# Minibinder mutations against bacterial phosphoribosyl-AMP cyclohydrolase

Target, phosphoribosyl-AMP cyclohydrolase: MTDAPFAPRGSKAENEEGDRLSPKFNADGLLTAVTVDADDGTVLMVAHMDAAALALTIETGEAHYFSRSRGRLWKKGEESGHVQKLVELRIDCDQDAVVLRVRLEGPGAACHTGRRSCFYRSVPLGAAPSSELKLTFNDNLRRFDPVEVYGAPKKTDTPRF

Starting binder: NEEELEQFERFKKRYYRIKKDILSALRNGAYKKAYYKHIGGENGEAAAGSISDAEAAASLKRLLKYYRLFYEQQKEYFRRQ

Co-folded model of the target and the binder:
């Protein structure tokens, strides 16, 4: 193997203090990817990458993820035409998570619901949780019509990442 | 260890399936079909997207390249255990 895309994992010091890309994947072969708006730092979505998704993202500068529910790669924006183009990819200290700093194209929505961010609801704090707890919506503006882009929801059709 | 070996066997199975499909597609020109099967969009349908044959072929070649490299790396790791 002469052209490995990642360096092998080393000692803790080599992984955390060194300058080599040596990502750590979990037992399912995945690491966490957090996608943020490059301009203001807003967290837009969280997904997962396998080794191939990470390598493709690095090479192309376009976000590729791994769907746990479908067992395959997917490219964000392939269906909508609004690809996530990276300004920067950062990796955390022990290299088991990445932050994708992106600029949103088109209507400026990273969520399949048409919202800018997938994090559009807050969980109330200060009391014991219960099944009756109600979420508070922080941003309910749809930047595009998801039915127009993805079609009508099927009865078992829930978002998969 | 046993978890690592199980992960490798799942990855190996995925690699050989992807290799078979991509090589067949590159031989017979069915680039877009293989692209949407193995990369595709979030939902797996190409309802809005339209990749060109050239882009699909390039993407499939990149995917196969990385799967081959990662497979060979993992195989060598377990050979040395």
């Amino acid at each position: 193997m002469t052209d490995a895309p990642f360096a092998p994992r080393g000692s803790k010091a080599e992984n955390e203090e060194g300058d080599r890309l040596s990502p750590k994947f979990n037992a399912d072969g995945l690491l966490t990817a957090v996608t943020v708006d490059a301009d203001d730092g807003t967290v837009l979505m969280v997904a997962h990458m396998d080794a191939a998704a990470l390598a493709l993202t690095i090479e192309t500068g376009e976000a590729h993820y791994f769907s746990r529910s479908r067992g395959r790669l997917w490219k964000k924006g392939e269906e909508s035409g609004h690809v996530q183009k990276l300004v920067e990819l950062r990796i955390d200290c022990d290299q088991d998570a990445v932050v994708l700093r992106v600029r949103l194209e088109g209507p400026g929505a990273a969520c399949h619901t048409g919202r800018r961010s997938c994090f559009y609801r807050s969980v109330p704090l200060g009391a014991a949780p219960s099944s009756e707890l109600k979420l508070t919506f922080n941003d309910n503006l749809r930047r595009f019509d998801p039915v127009e882009v993805y079609g009508a929801p099927k009865k078992t059709d829930t978002p998969r990442f | 260890n046993e978890e690592e070996l199980e992960q490798f066997e799942r990855f190996k199975k995925r690699y050989y399936r992807i290799k078979k499909d991509i090589l067949s597609a590159l031989r017979n020109g069915a680039y877009k079909k293989a692209y949407y099967k193995h990369i595709g969009g979030e939902n797996g349908e190409a309802a809005a997207g339209s990749i060109s044959d050239a882009e699909a072929a390039a993407s499939l070649k990149r995917l196969l390249k990385y799967y081959r490299l990662f497979y060979e790396q993992q195989k060598e790791y377990f050979r040395r255990q």

All structures and binding outcomes here are predictions, with no experimental measurements behind them.

## E42→V, R62→A and E72→R

Mutating the starting binder with E42→V, R62→A and E72→R is predicted to impair binding. In the binder's loop, V42 still rests against target W74 and F161 but cannot keep the salt bridge to target K76. On helix 3, A62 gives up the salt bridge to target E59, while binder position 72 has no steady contact either way. The lost charge pairs are the likely cost, and the starting design remains the baseline.

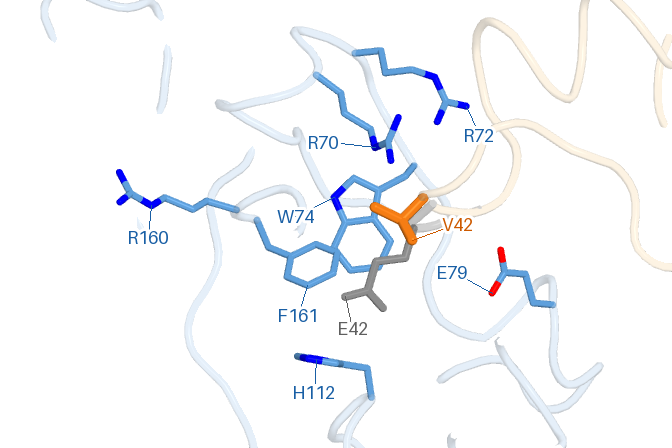
E42→V near target R70, W74 and F161, with the old side chain gray, the new one orange and target residues blue. In every panel, a dashed line is a polar contact in that particular model; only those that persist from model to model count as bonds in the text.

## E42→D and F70→N

With E42→D and F70→N, computed binding goes down sharply. D42 keeps the negative charge, but the shorter side chain loses target K76, W74 and F161. On helix 3, the binder's F70 covers a nonpolar patch of target P5, F6, A51 and A55, whereas the small, polar N70 only grazes A51. Either loss could contribute.

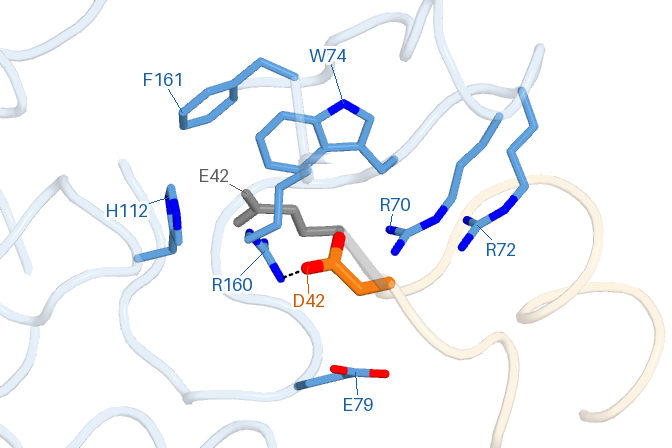
E42→D among target R70, W74 and F161.

## E42→N, R62→E and L69→R

The mutant carrying E42→N, R62→E and L69→R shows a large decrease in predicted affinity. Neutral N42 loses the salt bridge to target K76, and E62 puts a negative charge beside target E59, replacing attraction with probable repulsion. On helix 3, R69 gains a salt bridge to target D3, apparently too little to compensate.

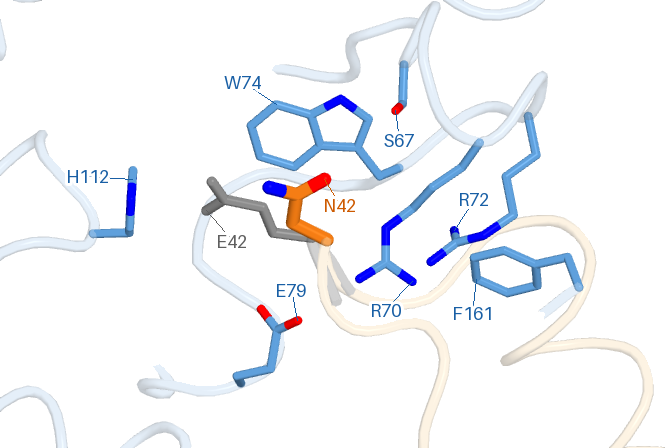
E42→N with target R70, W74 and E79.

## E42→Y and L69→Q

Together, E42→Y and L69→Q leave computed binding about the same. Y42 gives up the salt bridge but lies against target R70 and W74 and hydrogen-bonds to target S69. Q69 keeps the leucine's contact with target P5, and its amide adds hydrogen bonds to target D3. Gains and losses may cancel; neither mutation is carried forward.

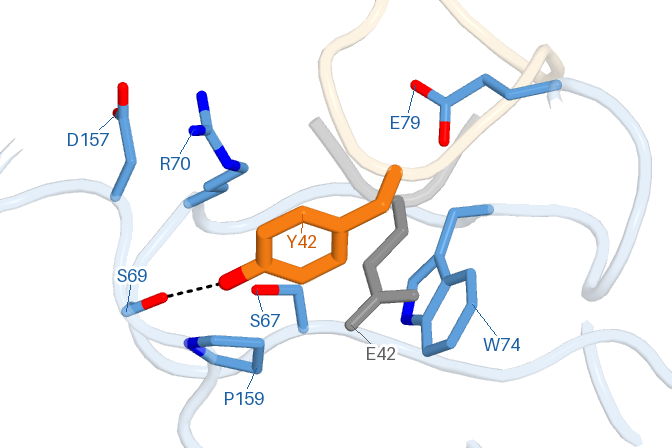
E42→Y beside target S69, R70 and W74.

## E45→S and A48→V

The loop mutations E45→S and A48→V make little difference to predicted affinity. The binder's E45 hardly meets target E79, while S45 hydrogen-bonds to it, yet no net benefit appears. Binder position 48 has no lasting contact as alanine or valine. The baseline is unchanged.

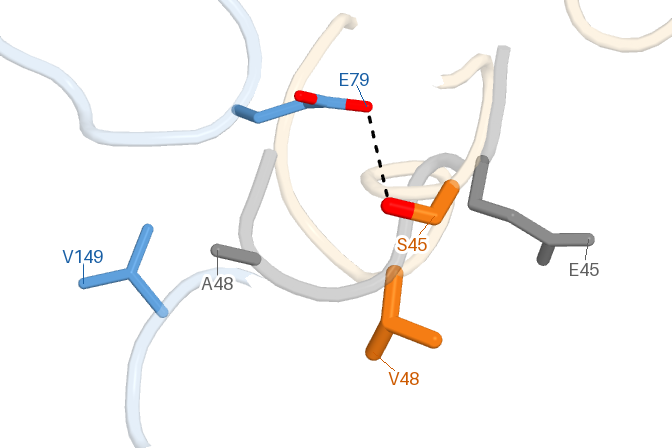
E45→S and A48→V with target E79 and V149.

## Y35→R, Y67→M and Q73→V

Combining Y35→R, Y67→M and Q73→V is predicted to destabilize the complex severely. The mutant has no reliable docked position, so its contacts are unknown. In the baseline, Y35 on helix 2 hydrogen-bonds to target E78, and Y67 on helix 3 hydrogen-bonds to target D50 while lying against A52 and L73. Binder Q73 only brushes target F6, making the tyrosines the likelier losses.

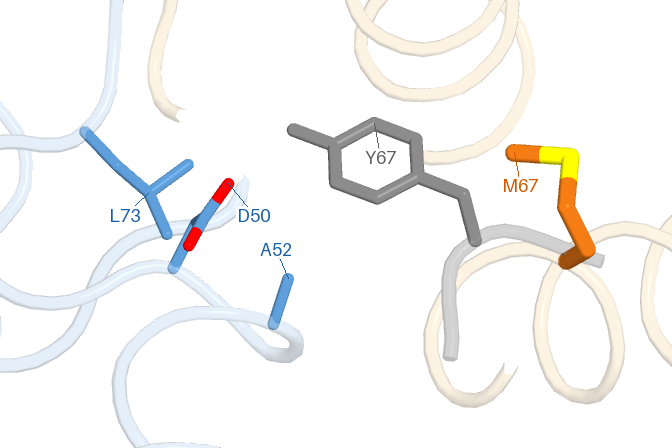
Y67→M near target D50, A52 and L73, with the mutant laid onto the baseline's pose.

## I39→L and F70→M

After I39→L and F70→M, predicted affinity decreases. At the end of helix 2, L39 touches target L73 but lacks the isoleucine's backbone hydrogen bond to target R72. M70 retains target P5, F6 and A51 and loses A55. A flexible methionine may fill this patch less well than a flat ring, though the two effects cannot be separated.

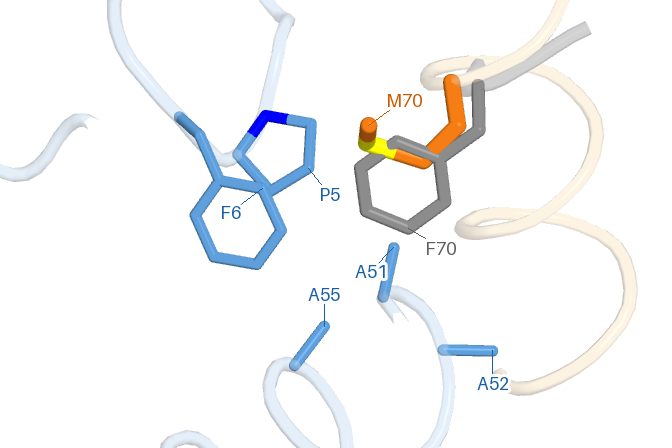
F70→M against target P5, F6, A51 and A55.

## R10→N, I39→K and F70→L

R10→N, I39→K and F70→L are predicted to impair binding greatly. No trustworthy arrangement of the complex emerges, so explanations are tentative. The mutant removes the helix 1 arginine that hydrogen-bonds to the backbone of target A27, puts a charge at the end of helix 2, and shrinks the side chain that covers target P5 and F6.

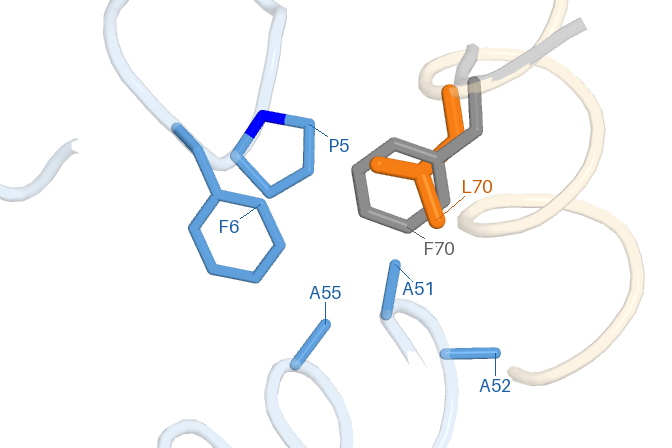
F70→L with target P5, F6, A51 and A55.

## E42→Y, Y67→W and Q73→F

Computed binding for E42→Y, Y67→W and Q73→F goes down steeply. Y42 makes much the same contacts as in the earlier, neutral mutant, which points toward helix 3. There W67, lacking a hydroxyl, loses the hydrogen bond to target D50 and contact with target L73, keeping only A52. Binder F73 reaches target P8, but binder R10 lets go of target A27.

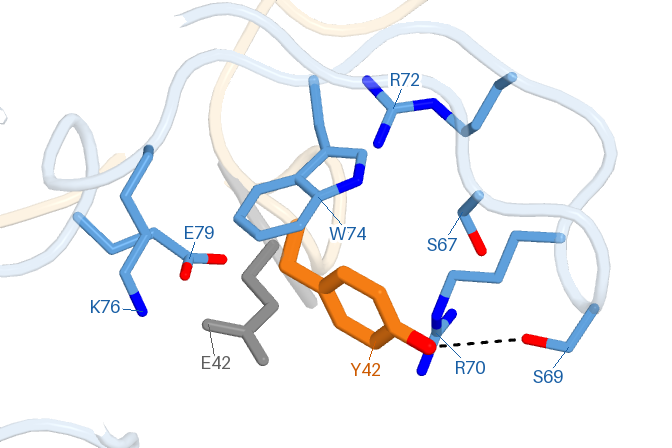
E42→Y among target S69, R70, W74 and K76.

## R62→Q and L69→V

The pair R62→Q and L69→V is predicted to destabilize the complex strongly. Q62 still touches target L56, but offers target E59 a neutral hydrogen bond in place of a salt bridge. The shorter V69 contacts target A4 instead of P5, and binder R10 loses target A27. Every replacement of binder R62 accompanies weaker predicted binding, suggesting that its charge matters.

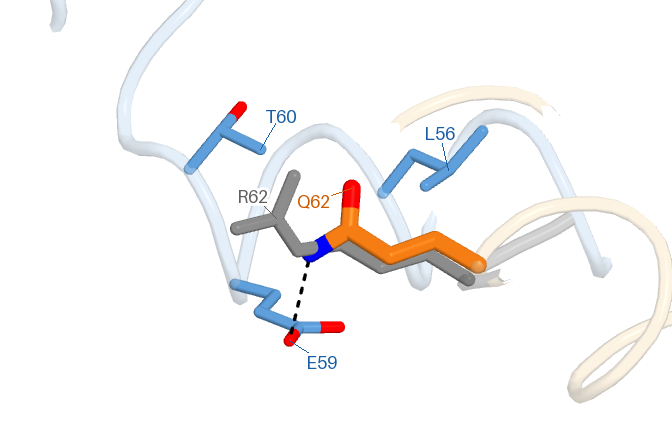
R62→Q next to target L56, E59 and T60.

## L69→Q and F70→W

With L69→Q and F70→W, predicted affinity increases. The larger ring of W70 keeps target P5, F6 and A51 and reaches F25, although it leaves A55. Q69 again hydrogen-bonds to target D3, and binder R68 gains a salt bridge to the same residue. Fuller coverage of the nonpolar patch is a plausible cause, but Q69 may share the credit. This mutant becomes the baseline.

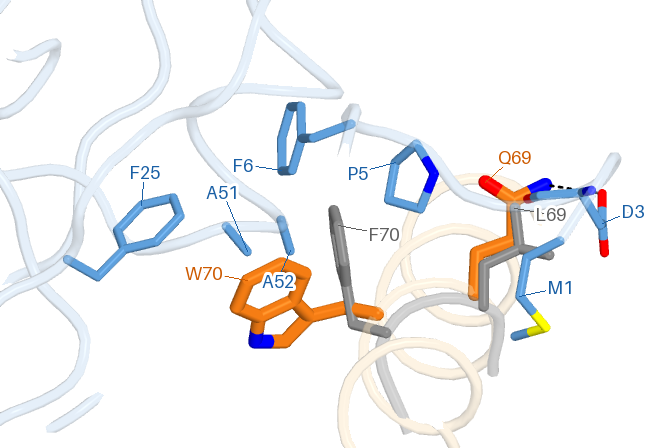
F70→W and L69→Q with target D3, P5, F6, F25 and A51.

## Q7→S, A47→F and E72→Y

Adding Q7→S, A47→F and E72→Y is predicted to improve binding. On helix 1, the shorter S7 hydrogen-bonds to the backbone of target A27 rather than N26. In the loop, F47 presents a larger surface to target E79, which the alanine already touches. Binder Y72 has no steady target contact, and the R68 salt bridge to target D3 disappears. The contacts do not clearly explain the gain. All three mutations join the baseline.

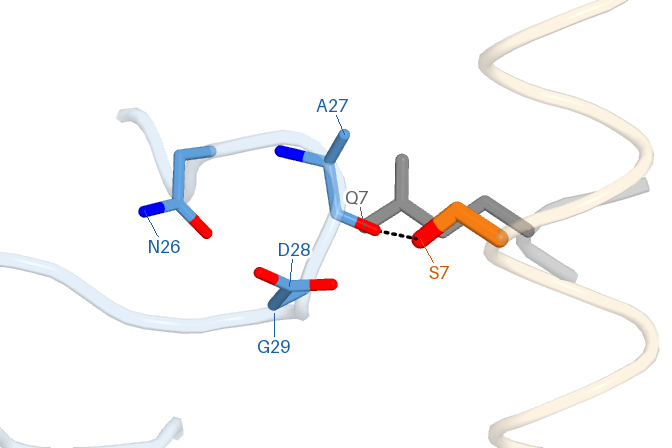
Q7→S beside target N26, A27 and D28.

## N43→F, Y67→V and R68→Y

Computed binding goes down with N43→F, Y67→V and R68→Y. In the loop, F43 trades a side-chain hydrogen bond to target E79 for packing against target H112, Y150 and P159. The small V67 loses target D50 and L73 and scarcely reaches A52, while binder position 68 stays clear of the target. The gap at binder position 67 may outweigh the new packing.

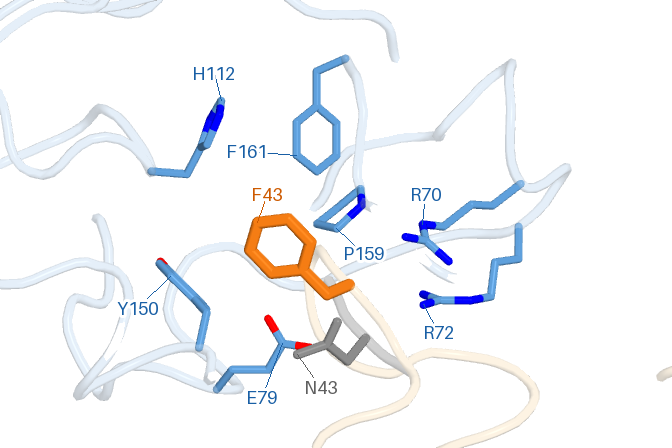
N43→F among target E79, H112, Y150 and P159.

## I39→L and Y67→E

I39→L with Y67→E gives a large drop in predicted affinity. E67 places a carboxylate near target D50, where the tyrosine supplies a hydrogen bond, so repulsion is likely. L39 again touches target L73, but loses a backbone hydrogen bond to target K75. Binder R10 and Y36 also lose their bonds to target A27 and E78, respectively.

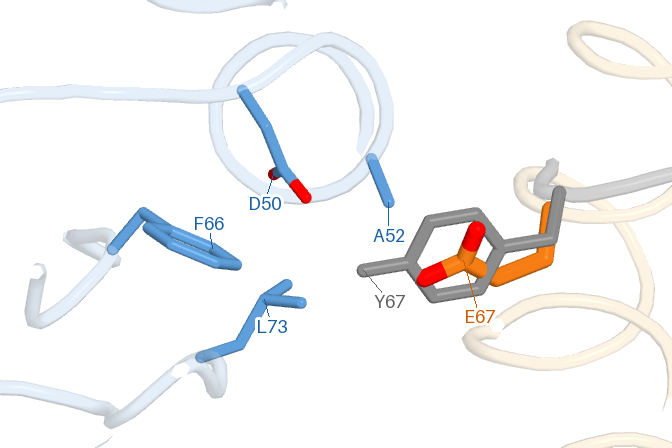
Y67→E facing target D50, A52 and L73.

## Y36→L, G41→F and E42→K

The mutations Y36→L, G41→F and E42→K are predicted to destabilize the complex greatly. On helix 2, L36 cannot keep the tyrosine's hydrogen bond to target E78. F41 contacts target R70 and E79 but loses the glycine's backbone bond to target R72. K42 reverses the charge that pairs with target K76 and makes no stable contact. Binder N43 also leaves target E79, suggesting that the loop is displaced.

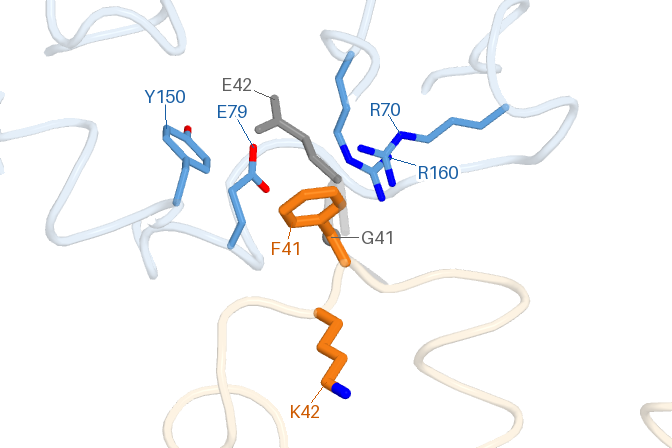
E42→K and G41→F near target R70, E79 and R160, with the old binder laid onto the new pose.

## W70→Y and Q73→K

Under W70→Y and Q73→K, computed binding goes down sharply. Y70 retains only target A51, losing P5, F6 and F25; its hydroxyl may suit this nonpolar patch poorly. In the current baseline, binder Q73 touches target A4 and hydrogen-bonds to the backbone of target F6, and K73 does neither. Helix 1 also loses contacts with target A27.

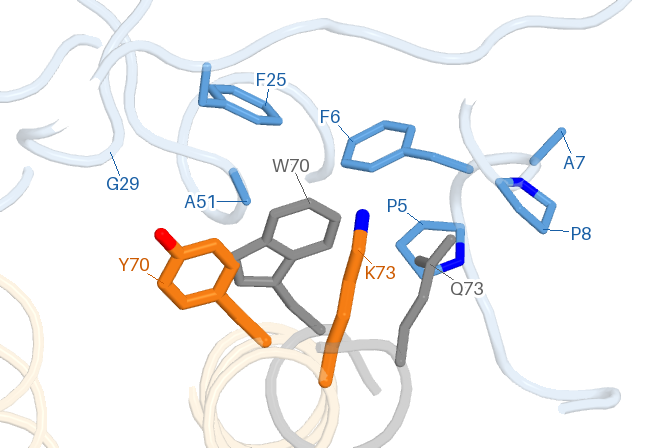
W70→Y and Q73→K with target P5, F6, F25 and A51.

## S7→P and K37→V

For S7→P and K37→V, predicted affinity decreases substantially. P7 still touches target A27 but cannot donate a hydrogen bond, and proline may distort helix 1. On helix 2, V37 gains a backbone bond to target R72, which the lysine only skims. Binder Y67 loses target L73. These modest contact changes do not fully explain the size of the drop.

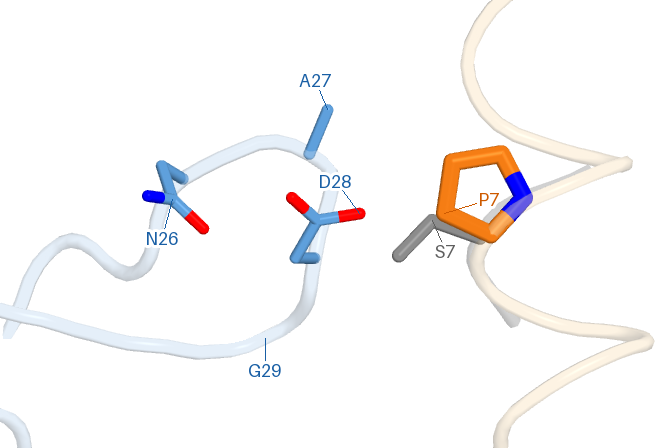
S7→P beside target N26, A27 and D28.

## Y67→W and Q73→I

Y67→W and Q73→I are predicted to impair binding severely. As before, W67 keeps target A52 but loses D50 and L73, so a larger ring seems no substitute for tyrosine. I73 still touches target A4, but its nonpolar side chain cannot hydrogen-bond to the target's F6 backbone. Binder R10 again loses target A27.

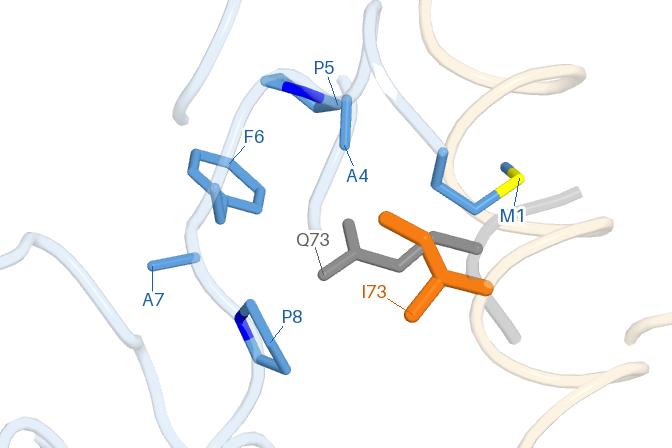
Q73→I near target A4, P5 and F6.

## The resulting design

The best design overall carries Q7→S, A47→F, L69→Q, F70→W and E72→Y. It is predicted to bind better than the start, and its interface is modelled with confidence.

Final binder: NEEELESFERFKKRYYRIKKDILSALRNGAYKKAYYKHIGGENGEAFAGSISDAEAAASLKRLLKYYRQWYYQQKEYFRRQ

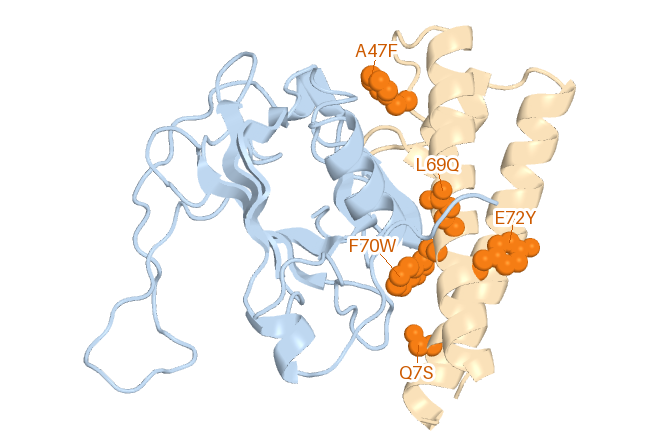
The final complex, with the target pale blue, the binder pale orange and the mutated side chains as orange spheres.

## What the target wants from a binder

The predictions favor an interface carried largely by helix 3, though mutations always come in groups, so single-position preferences are inferences. Binder position 70 suits a large, mostly nonpolar aromatic over target P5, F6, F25 and A51, with tryptophan in the best design. Position 67 suits tyrosine, which both bonds to target D50 and covers A52 and L73. Binder R62 supplies the positive charge for target E59, supported by binder Y66. Glutamines at binder positions 69 and 73 bond to the target's N-terminal backbone.

In the binder's loop, the predictions favor glutamate at 42, long enough to reach target W74 and K76, although tyrosine can be tolerated. Binder I39, G41 and N43 hydrogen-bond to target K75, R72 and E79, respectively. Binder Y35 and Y36 engage target E78, while binder S7 and R10 hold the backbone of target A27.

The predictions disfavor acidic side chains facing target D50 or E59, a shorter or positive side chain at binder position 42, and smaller or more polar replacements at 70. Proline in helix 1 and bulk at binder position 41 are also suspect. An added contact elsewhere seldom appears to repay the loss of one of these anchors.